# Minibinder design against an ArsR/SmtB family metalloregulator transcription factor

Target sequence: MLRALGDPVRFRLFRELPPEESAEIPVHELARRLGVTDAVVSQHLRILSGVGLVGHRRSGRIAHYYVKAAAVRAAREWLADGLPSMFAPVSGRSRLSARNQLVGTVVRLIRGDVTTEVTIDVGGQLVTAVVTTVSADYLELQEGDVATALIKAHDVVVQK

Starting binder: MTTDEVVEMIAEKLREFERENGDSEETRAIIAFLAAVAAEEYGETDEDKEELFNRIMREVLSQ

In silico complex, binder last:
């Protein structure tokens, strides 16, 4: 079976689900807004709850649903990691999501229209990153700057 | 950076997520959620956001 391209029910479900800190909504109201059956909505919510994206609270016998704040934060952090700095850095704390933090000196910048190649000298070894030119400009990167290469553990390959 | 370039970058990131986590209903739900969050962040109007979501999902599924 082909996955539905641009499943409009799933996107609209995400938009109709309130954030955890603001409100919550019952299944029959979601179904009404989306123009589908309660069964269809319940099936989507079951999957979303199972993977930790959606939570619920009971009001009497009726469950009310919301998008978990932690899930939205994790998604935003994941999307910002390695993407152009259209996401303003929240803080220097974004480095804490990467297990490898290699401090060095920027020795080369090759600015392109869209991307900038940054080479950092880390204790005599060169690490090269490609960032967006927007990110490089936001960080005001220049040769001679002290900078940190942030590398996720999963991106490091070990070879003897 | 153009909207097309943003869509392509997000889609490639989501394809890598799928490769690392396997093809399951759970993984597809998370991919759709990530695409929806991205559409909210980059889109201006409700119509732009829905179109952006659909474009991202189309790119993920095309390769």
């Amino acid at each position: 079976m082909l996955r539905a391209l641009g499943d409009p029910v799933r996107f609209r479900l995400f938009r109709e689900l309130p954030p955890e800190e603001s409100a919550e909504i019952p299944v029959h109201e979601l179904a009404r807004r989306l123009g589908v059956t309660d069964a269809v909505v319940s099936q989507h919510l079951r999957i979303l709850s199972g993977v930790g994206l959606v939570g619920h609270r009971r009001s009497g016998r009726i469950a009310h649903y919301y998008v978990k704040a932690a899930a939205v934060r994790a998604a935003r952090e994941w999307l910002a990691d390695g993407l152009p700095s259209m996401f303003a850095p929240v803080s220097g704390r974004s480095r804490l999501s990467a297990r490898n933090q290699l401090v060095g000196t920027v020795v080369r910048l090759i600015r392109g229209d869209v991307t900038t190649e940054v080479t950092i000298d880390v204790g005599g070894q060169l690490v090269t990153a490609v960032v967006t030119t927007v990110s490089a400009d936001y960080l005001e990167l220049q040769e001679g700057d002290v900078a940190t290469a942030l590398i996720k553990a999963h991106d490091v390959v070990v070879q003897k | 950076m153009t909207t097309d370039e943003v869509v392509e970058m997000i889609a490639e990131k989501l394809r890598e997520f799928e490769r690392e986590n396997g093809d399951s209903e759970e993984t597809r739900a998370i991919i759709a959620f990530l695409a929806a969050v991205a559409a909210e962040e980059y889109g201006e109007t409700d119509e732009d956001k829905e179109e952006l979501f659909n474009r991202i999902m189309r790119e993920v599924l095309s390769q």

All structures and binding changes here were computed by a structure prediction model, and none was measured.

## E18L/F53Y/L61F

According to the model, E18L/F53Y/L61F likely had no effect on binding. Binder position 18 lost its salt bridge to target Arg3, Tyr53 kept the contact with target Phe11, and Phe61 retained target Leu5 but not Arg3. The Arg3 contacts therefore looked dispensable. The starting design remained the incumbent.

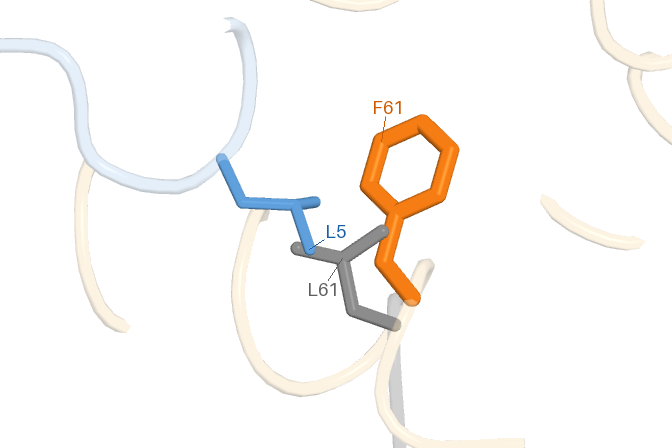
L61F beside target Leu5, with the old side chain in gray, the new one in orange and target residues in blue. Each close-up shows one of several predicted models, with close polar atoms joined by dashes; only those that persist from model to model count as bonds in the text.

## K13R/A36F/E41I

For K13R/A36F/E41I, the model expected binding to rise. Binder Arg13 kept the hydrogen bonds to the backbone of target Trp78 and Asp81. Phe36 reached target Arg15 as well as the Phe11 and Phe14 that alanine had touched, and Ile41 lay against target Arg76 in place of a salt bridge. The binder shifted, and its salt bridges to target Arg15 disappeared.

Added nonpolar contact plausibly outweighed the lost charge pairs, though no mutation was tested alone. This candidate became the incumbent.

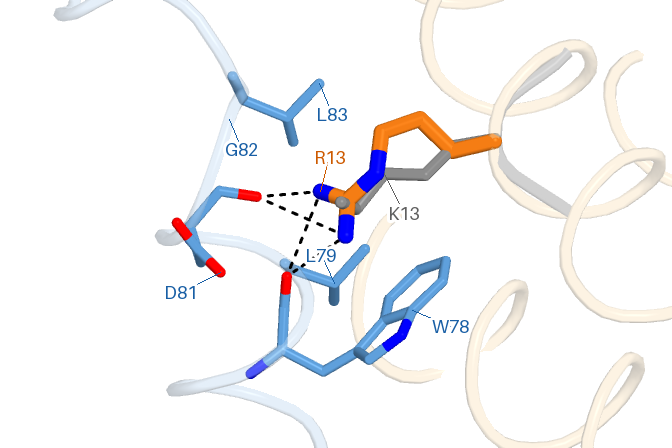
K13R with target Trp78, Leu79, Asp81, Gly82 and Leu83.

## A29L/L61Y

A29L/L61Y came out neutral for predicted binding. Binder Ala29 had only grazed the target, whereas leucine nestled against target Arg10, His44, Ile47 and Leu48. Tyr61 gave up leucine's contacts with target Arg3 and Ala4. The two changes may have cancelled, or neither mattered much. The incumbent stayed.

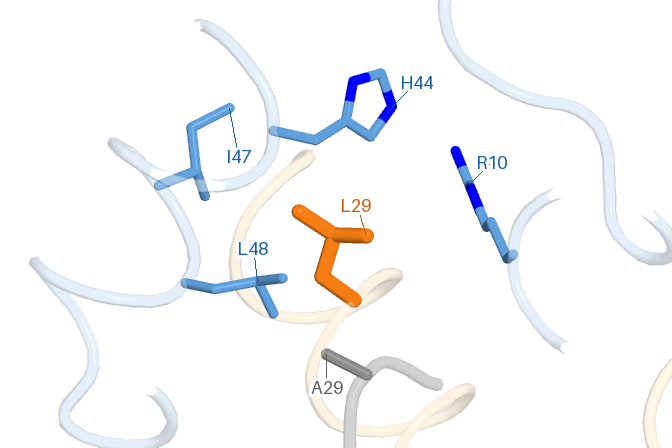
A29L with target Arg10, His44, Ile47 and Leu48.

## A32L/F36E

The model indicated that A32L/F36E likely diminished binding by a large margin. Binder Leu32 added target Leu5 to its contact with Arg10, but Glu36 hardly reached target Phe11, Phe14 and Arg15, which phenylalanine had covered. A carboxylate is a poor match for an aromatic patch, and the bulkier leucine may also have displaced the helix. Neither mutation was kept.

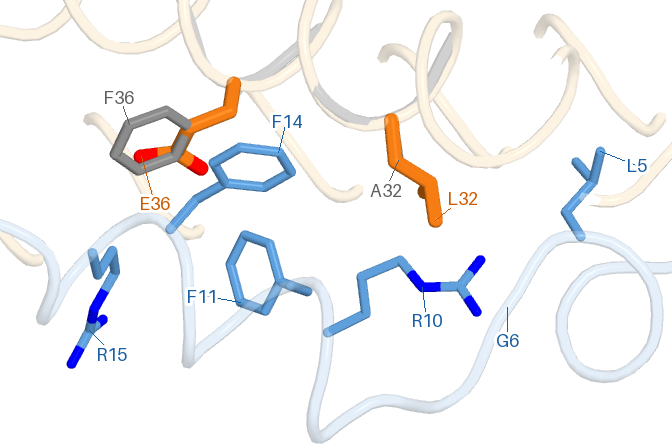
F36E and A32L with target Leu5, Gly6, Arg10, Phe11, Phe14 and Arg15.

## F33H/L34I

With F33H/L34I, binding was expected to hold. The smaller, more polar binder His33 kept target Phe14, Leu53 and Ala71 but lost Val67, Val72 and Ala75. Binder position 34 stayed on target Trp78 and exchanged Ala75 for Leu79. A gain there could have masked a loss at position 33. The incumbent was retained.

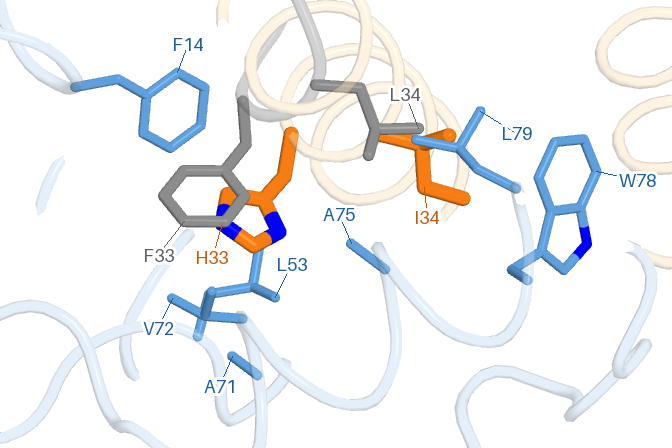
F33H and L34I with target Phe14, Leu53, Ala71, Val72, Ala75, Trp78 and Leu79.

## R13K/E18L/R58K

R13K/E18L/R58K rated as neutral in the prediction. Like arginine, binder Lys13 hydrogen-bonded to the backbone of target Trp78 and Asp81, suggesting that either long, basic residue served. Leu18 again forfeited the salt bridge to target Arg3, and binder position 58 had no lasting contact before or after. The incumbent stood.

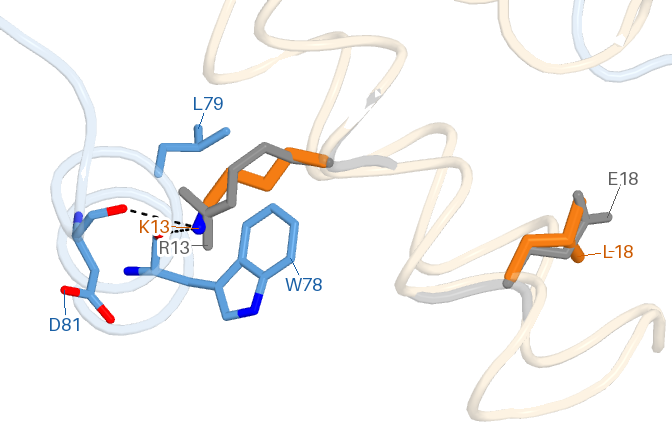
R13K and E18L, shown with target Trp78, Leu79 and Asp81.

## I30E/A38G/L61Y

By the model's account, I30E/A38G/L61Y likely left binding unchanged. Binder Glu30 still rested on target Val51, so that contact apparently tolerated a charged side chain. Gly38 lost most of alanine's contact with target Leu79, and Tyr61 let go of target Arg3 and Ala4. None was carried forward.

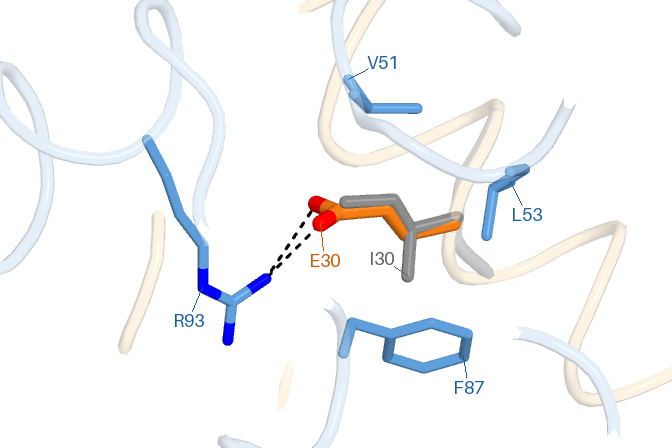
I30E with target Val51, Leu53, Phe87 and Arg93.

## I10K/L14I/R58Q

For I10K/L14I/R58Q, the model expected binding to stay level. Binder position 10 traded contact with target Leu83 for a hydrogen bond to the Leu79 backbone. Position 14 moved from target Trp78 to Leu79, and Gln58 picked up target Leu5. These looked like roughly even exchanges, and the incumbent remained.

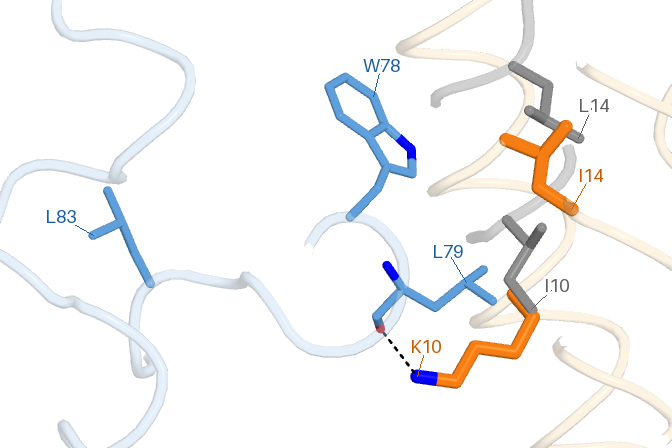
I10K and L14I with target Trp78, Leu79 and Leu83.

## M9F/R13Q/V37L

M9F/R13Q/V37L was a predicted loser for binding. Binder Phe9 added target Gly82 to the Leu83 and Pro84 that methionine had touched. However, the shorter, neutral Gln13 lost the hydrogen bonds to the backbone of target Trp78 and Asp81, and Leu37 only brushed target Ala75 and Leu79, where valine had sat snugly. Either loss could explain the decline. The candidate was dropped.

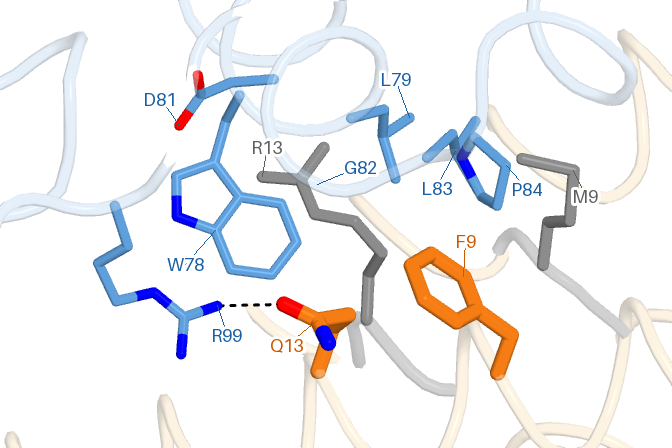
R13Q and M9F with target Trp78, Leu79, Asp81, Gly82, Leu83, Pro84 and Arg99.

## V6I/L34I

According to the model, V6I/L34I likely enhanced binding. Binder position 6 made no persistent target contact with either residue. Ile34 again swapped target Ala75 for Leu79 while keeping Trp78, and binder Ile10 also settled onto target Leu79.

A better fit around that leucine was a plausible cause. Still, L34I had been neutral alongside F33H, and an indirect effect of V6I could not be excluded. This candidate became the incumbent.

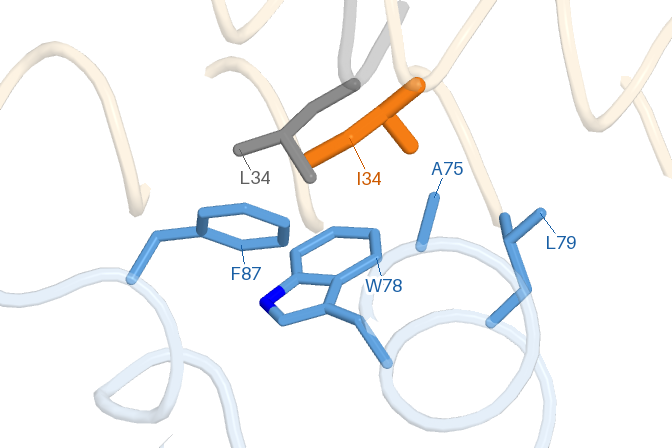
L34I with target Ala75, Trp78, Leu79 and Phe87.

## I10V/E25Q/A38E

For I10V/E25Q/A38E, the model expected binding to fall sharply. Binder Val10 no longer reached target Leu79, and Glu38 barely met it, placing a charge where alanine had fitted. Binder Ile34 lost that leucine too. Gln25 kept target Ile47 but not the salt bridge to Arg10. Disruption around target Leu79 seemed the likeliest cause, and the incumbent stayed.

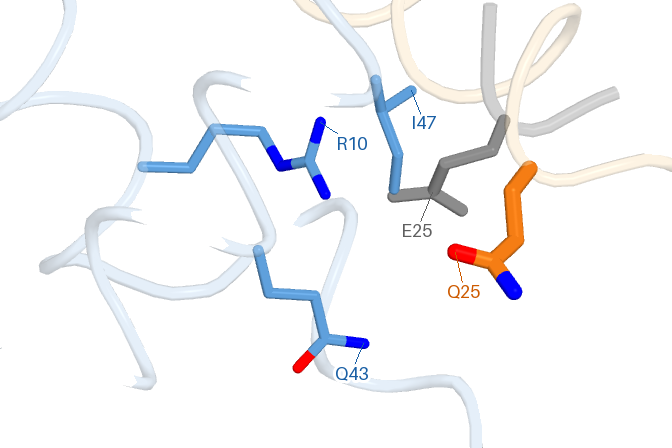
E25Q with target Arg10, Gln43 and Ile47.

## E25Y/A32L

E25Y/A32L counted as a loser for predicted binding. Binder Tyr25 touched target Leu2, abandoning Ile47 and the salt bridge to Arg10. Leu32 contacted target Arg10, as alanine had, and gained no new partner. Both candidates carrying A32L had fared worse, hinting at limited room there, although it was never isolated. Neither mutation was adopted.

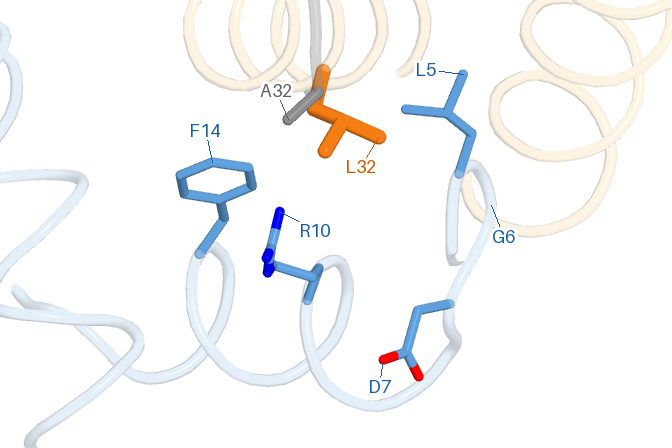
A32L with target Leu5, Gly6, Asp7, Arg10 and Phe14.

## E26L/L61Y

The model suggested that E26L/L61Y likely had no effect on binding. Binder Leu26 lay on target Val51 just as glutamate had, so a more hydrophobic residue brought no evident benefit. Tyr61 lost only faint contacts with target Arg3 and Asp7. The incumbent was unchanged.

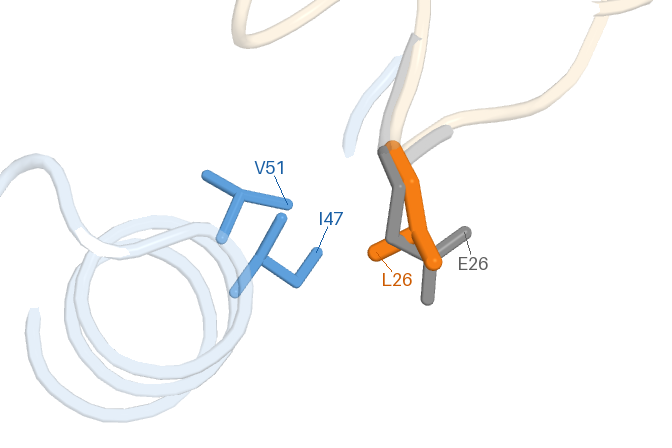
E26L with target Ile47 and Val51.

## E20D/E25R

With E20D/E25R, binding was expected to hold. Binder position 20 made no stable target contact either way. Arg25 lost the salt bridge to target Arg10 but stayed against Ile47. Since even a charge reversal was tolerated, that bridge probably contributed little, which also weakened the case against the earlier E25Q. The incumbent stood.

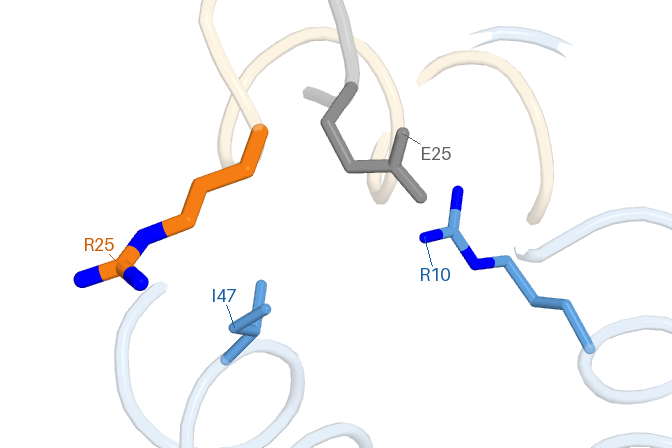
E25R with target Arg10 and Ile47.

## E44D/K49Q/E50Q

E44D/K49Q/E50Q was predicted to be neutral. Binder Gln49, replacing a lysine that skimmed target Phe11, hydrogen-bonded to target Arg15, and binder Asp46 regained its salt bridge to that arginine. Gln50 stayed on target Phe11, while loop position 44 remained out of contact. The new polar bonds may merely have replaced bonds to water. The candidate was not kept.

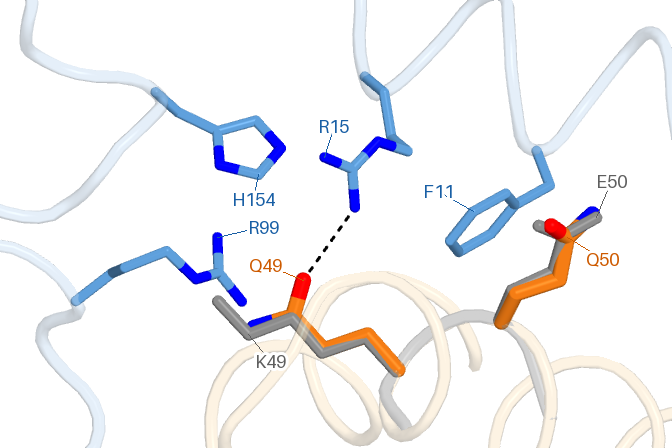
E50Q and K49Q with target Phe11, Arg15, Arg99 and His154.

## N21Q/E25I

According to the model, N21Q/E25I likely made no difference to binding. Binder Gln21 gained only glancing contact with target Ala88 and Pro89. Ile25 kept target Ile47 without the Arg10 salt bridge, further evidence that the charge pair was optional. The incumbent remained.

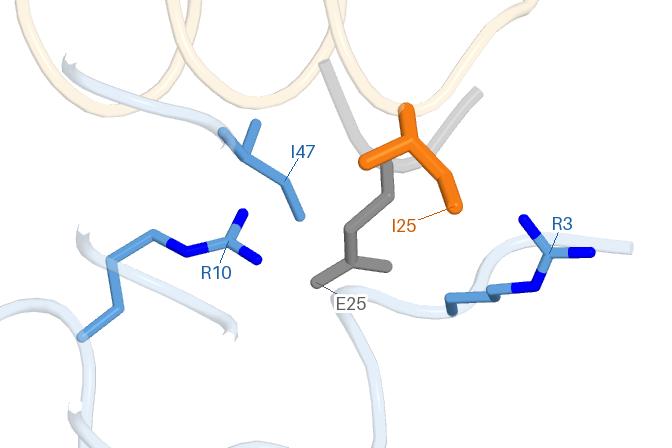
E25I with target Arg3, Arg10 and Ile47.

## Overall best design

The best design was V6I/K13R/L34I/A36F/E41I. Its predicted binding exceeded that of the starting binder, and the model was confident in its interface.

Final binder: MTTDEIVEMIAERLREFERENGDSEETRAIIAFIAFVAAEIYGETDEDKEELFNRIMREVLSQ

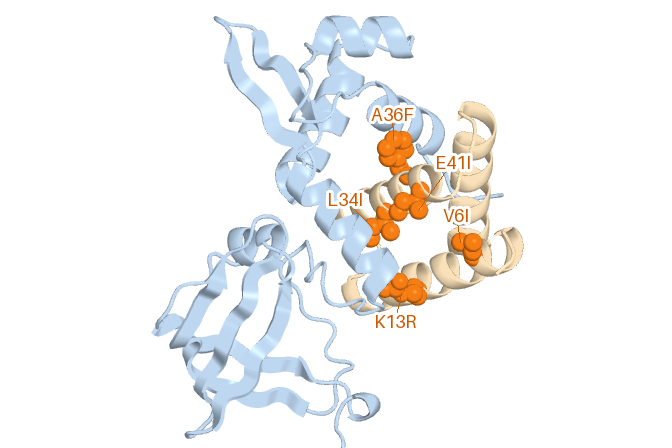
The final complex, with the target in pale blue, the binder in pale orange and side chains that differ from the start as orange spheres.

## What the predictions favored

The predictions favored a largely nonpolar face on the binder's second helix, although mutations always came in groups, so individual roles were inferred. Binder Phe36 covered target Phe11, Phe14 and Arg15. Phe33 sat among target Phe14, Leu53, Val67, Ala71, Val72 and Ala75, with histidine tolerated alongside L34I. Binder Ile10, Ile34, Val37 and Ala38 surrounded target Leu79, and Ile41 lay along target Arg76. Binder position 13 suited arginine or lysine, both able to hydrogen-bond to the backbone at target Trp78.

The mutations to avoid were those suspected in the predicted losses: glutamate at binder position 36 or 38, leucine at 32 or 37, glutamine at 13, and possibly valine at 10 or tyrosine at 25. Salt bridges to target Arg3, Arg10 and Arg15 appeared expendable, and binder positions 18, 26, 30 and 61 accepted quite different side chains with little predicted change.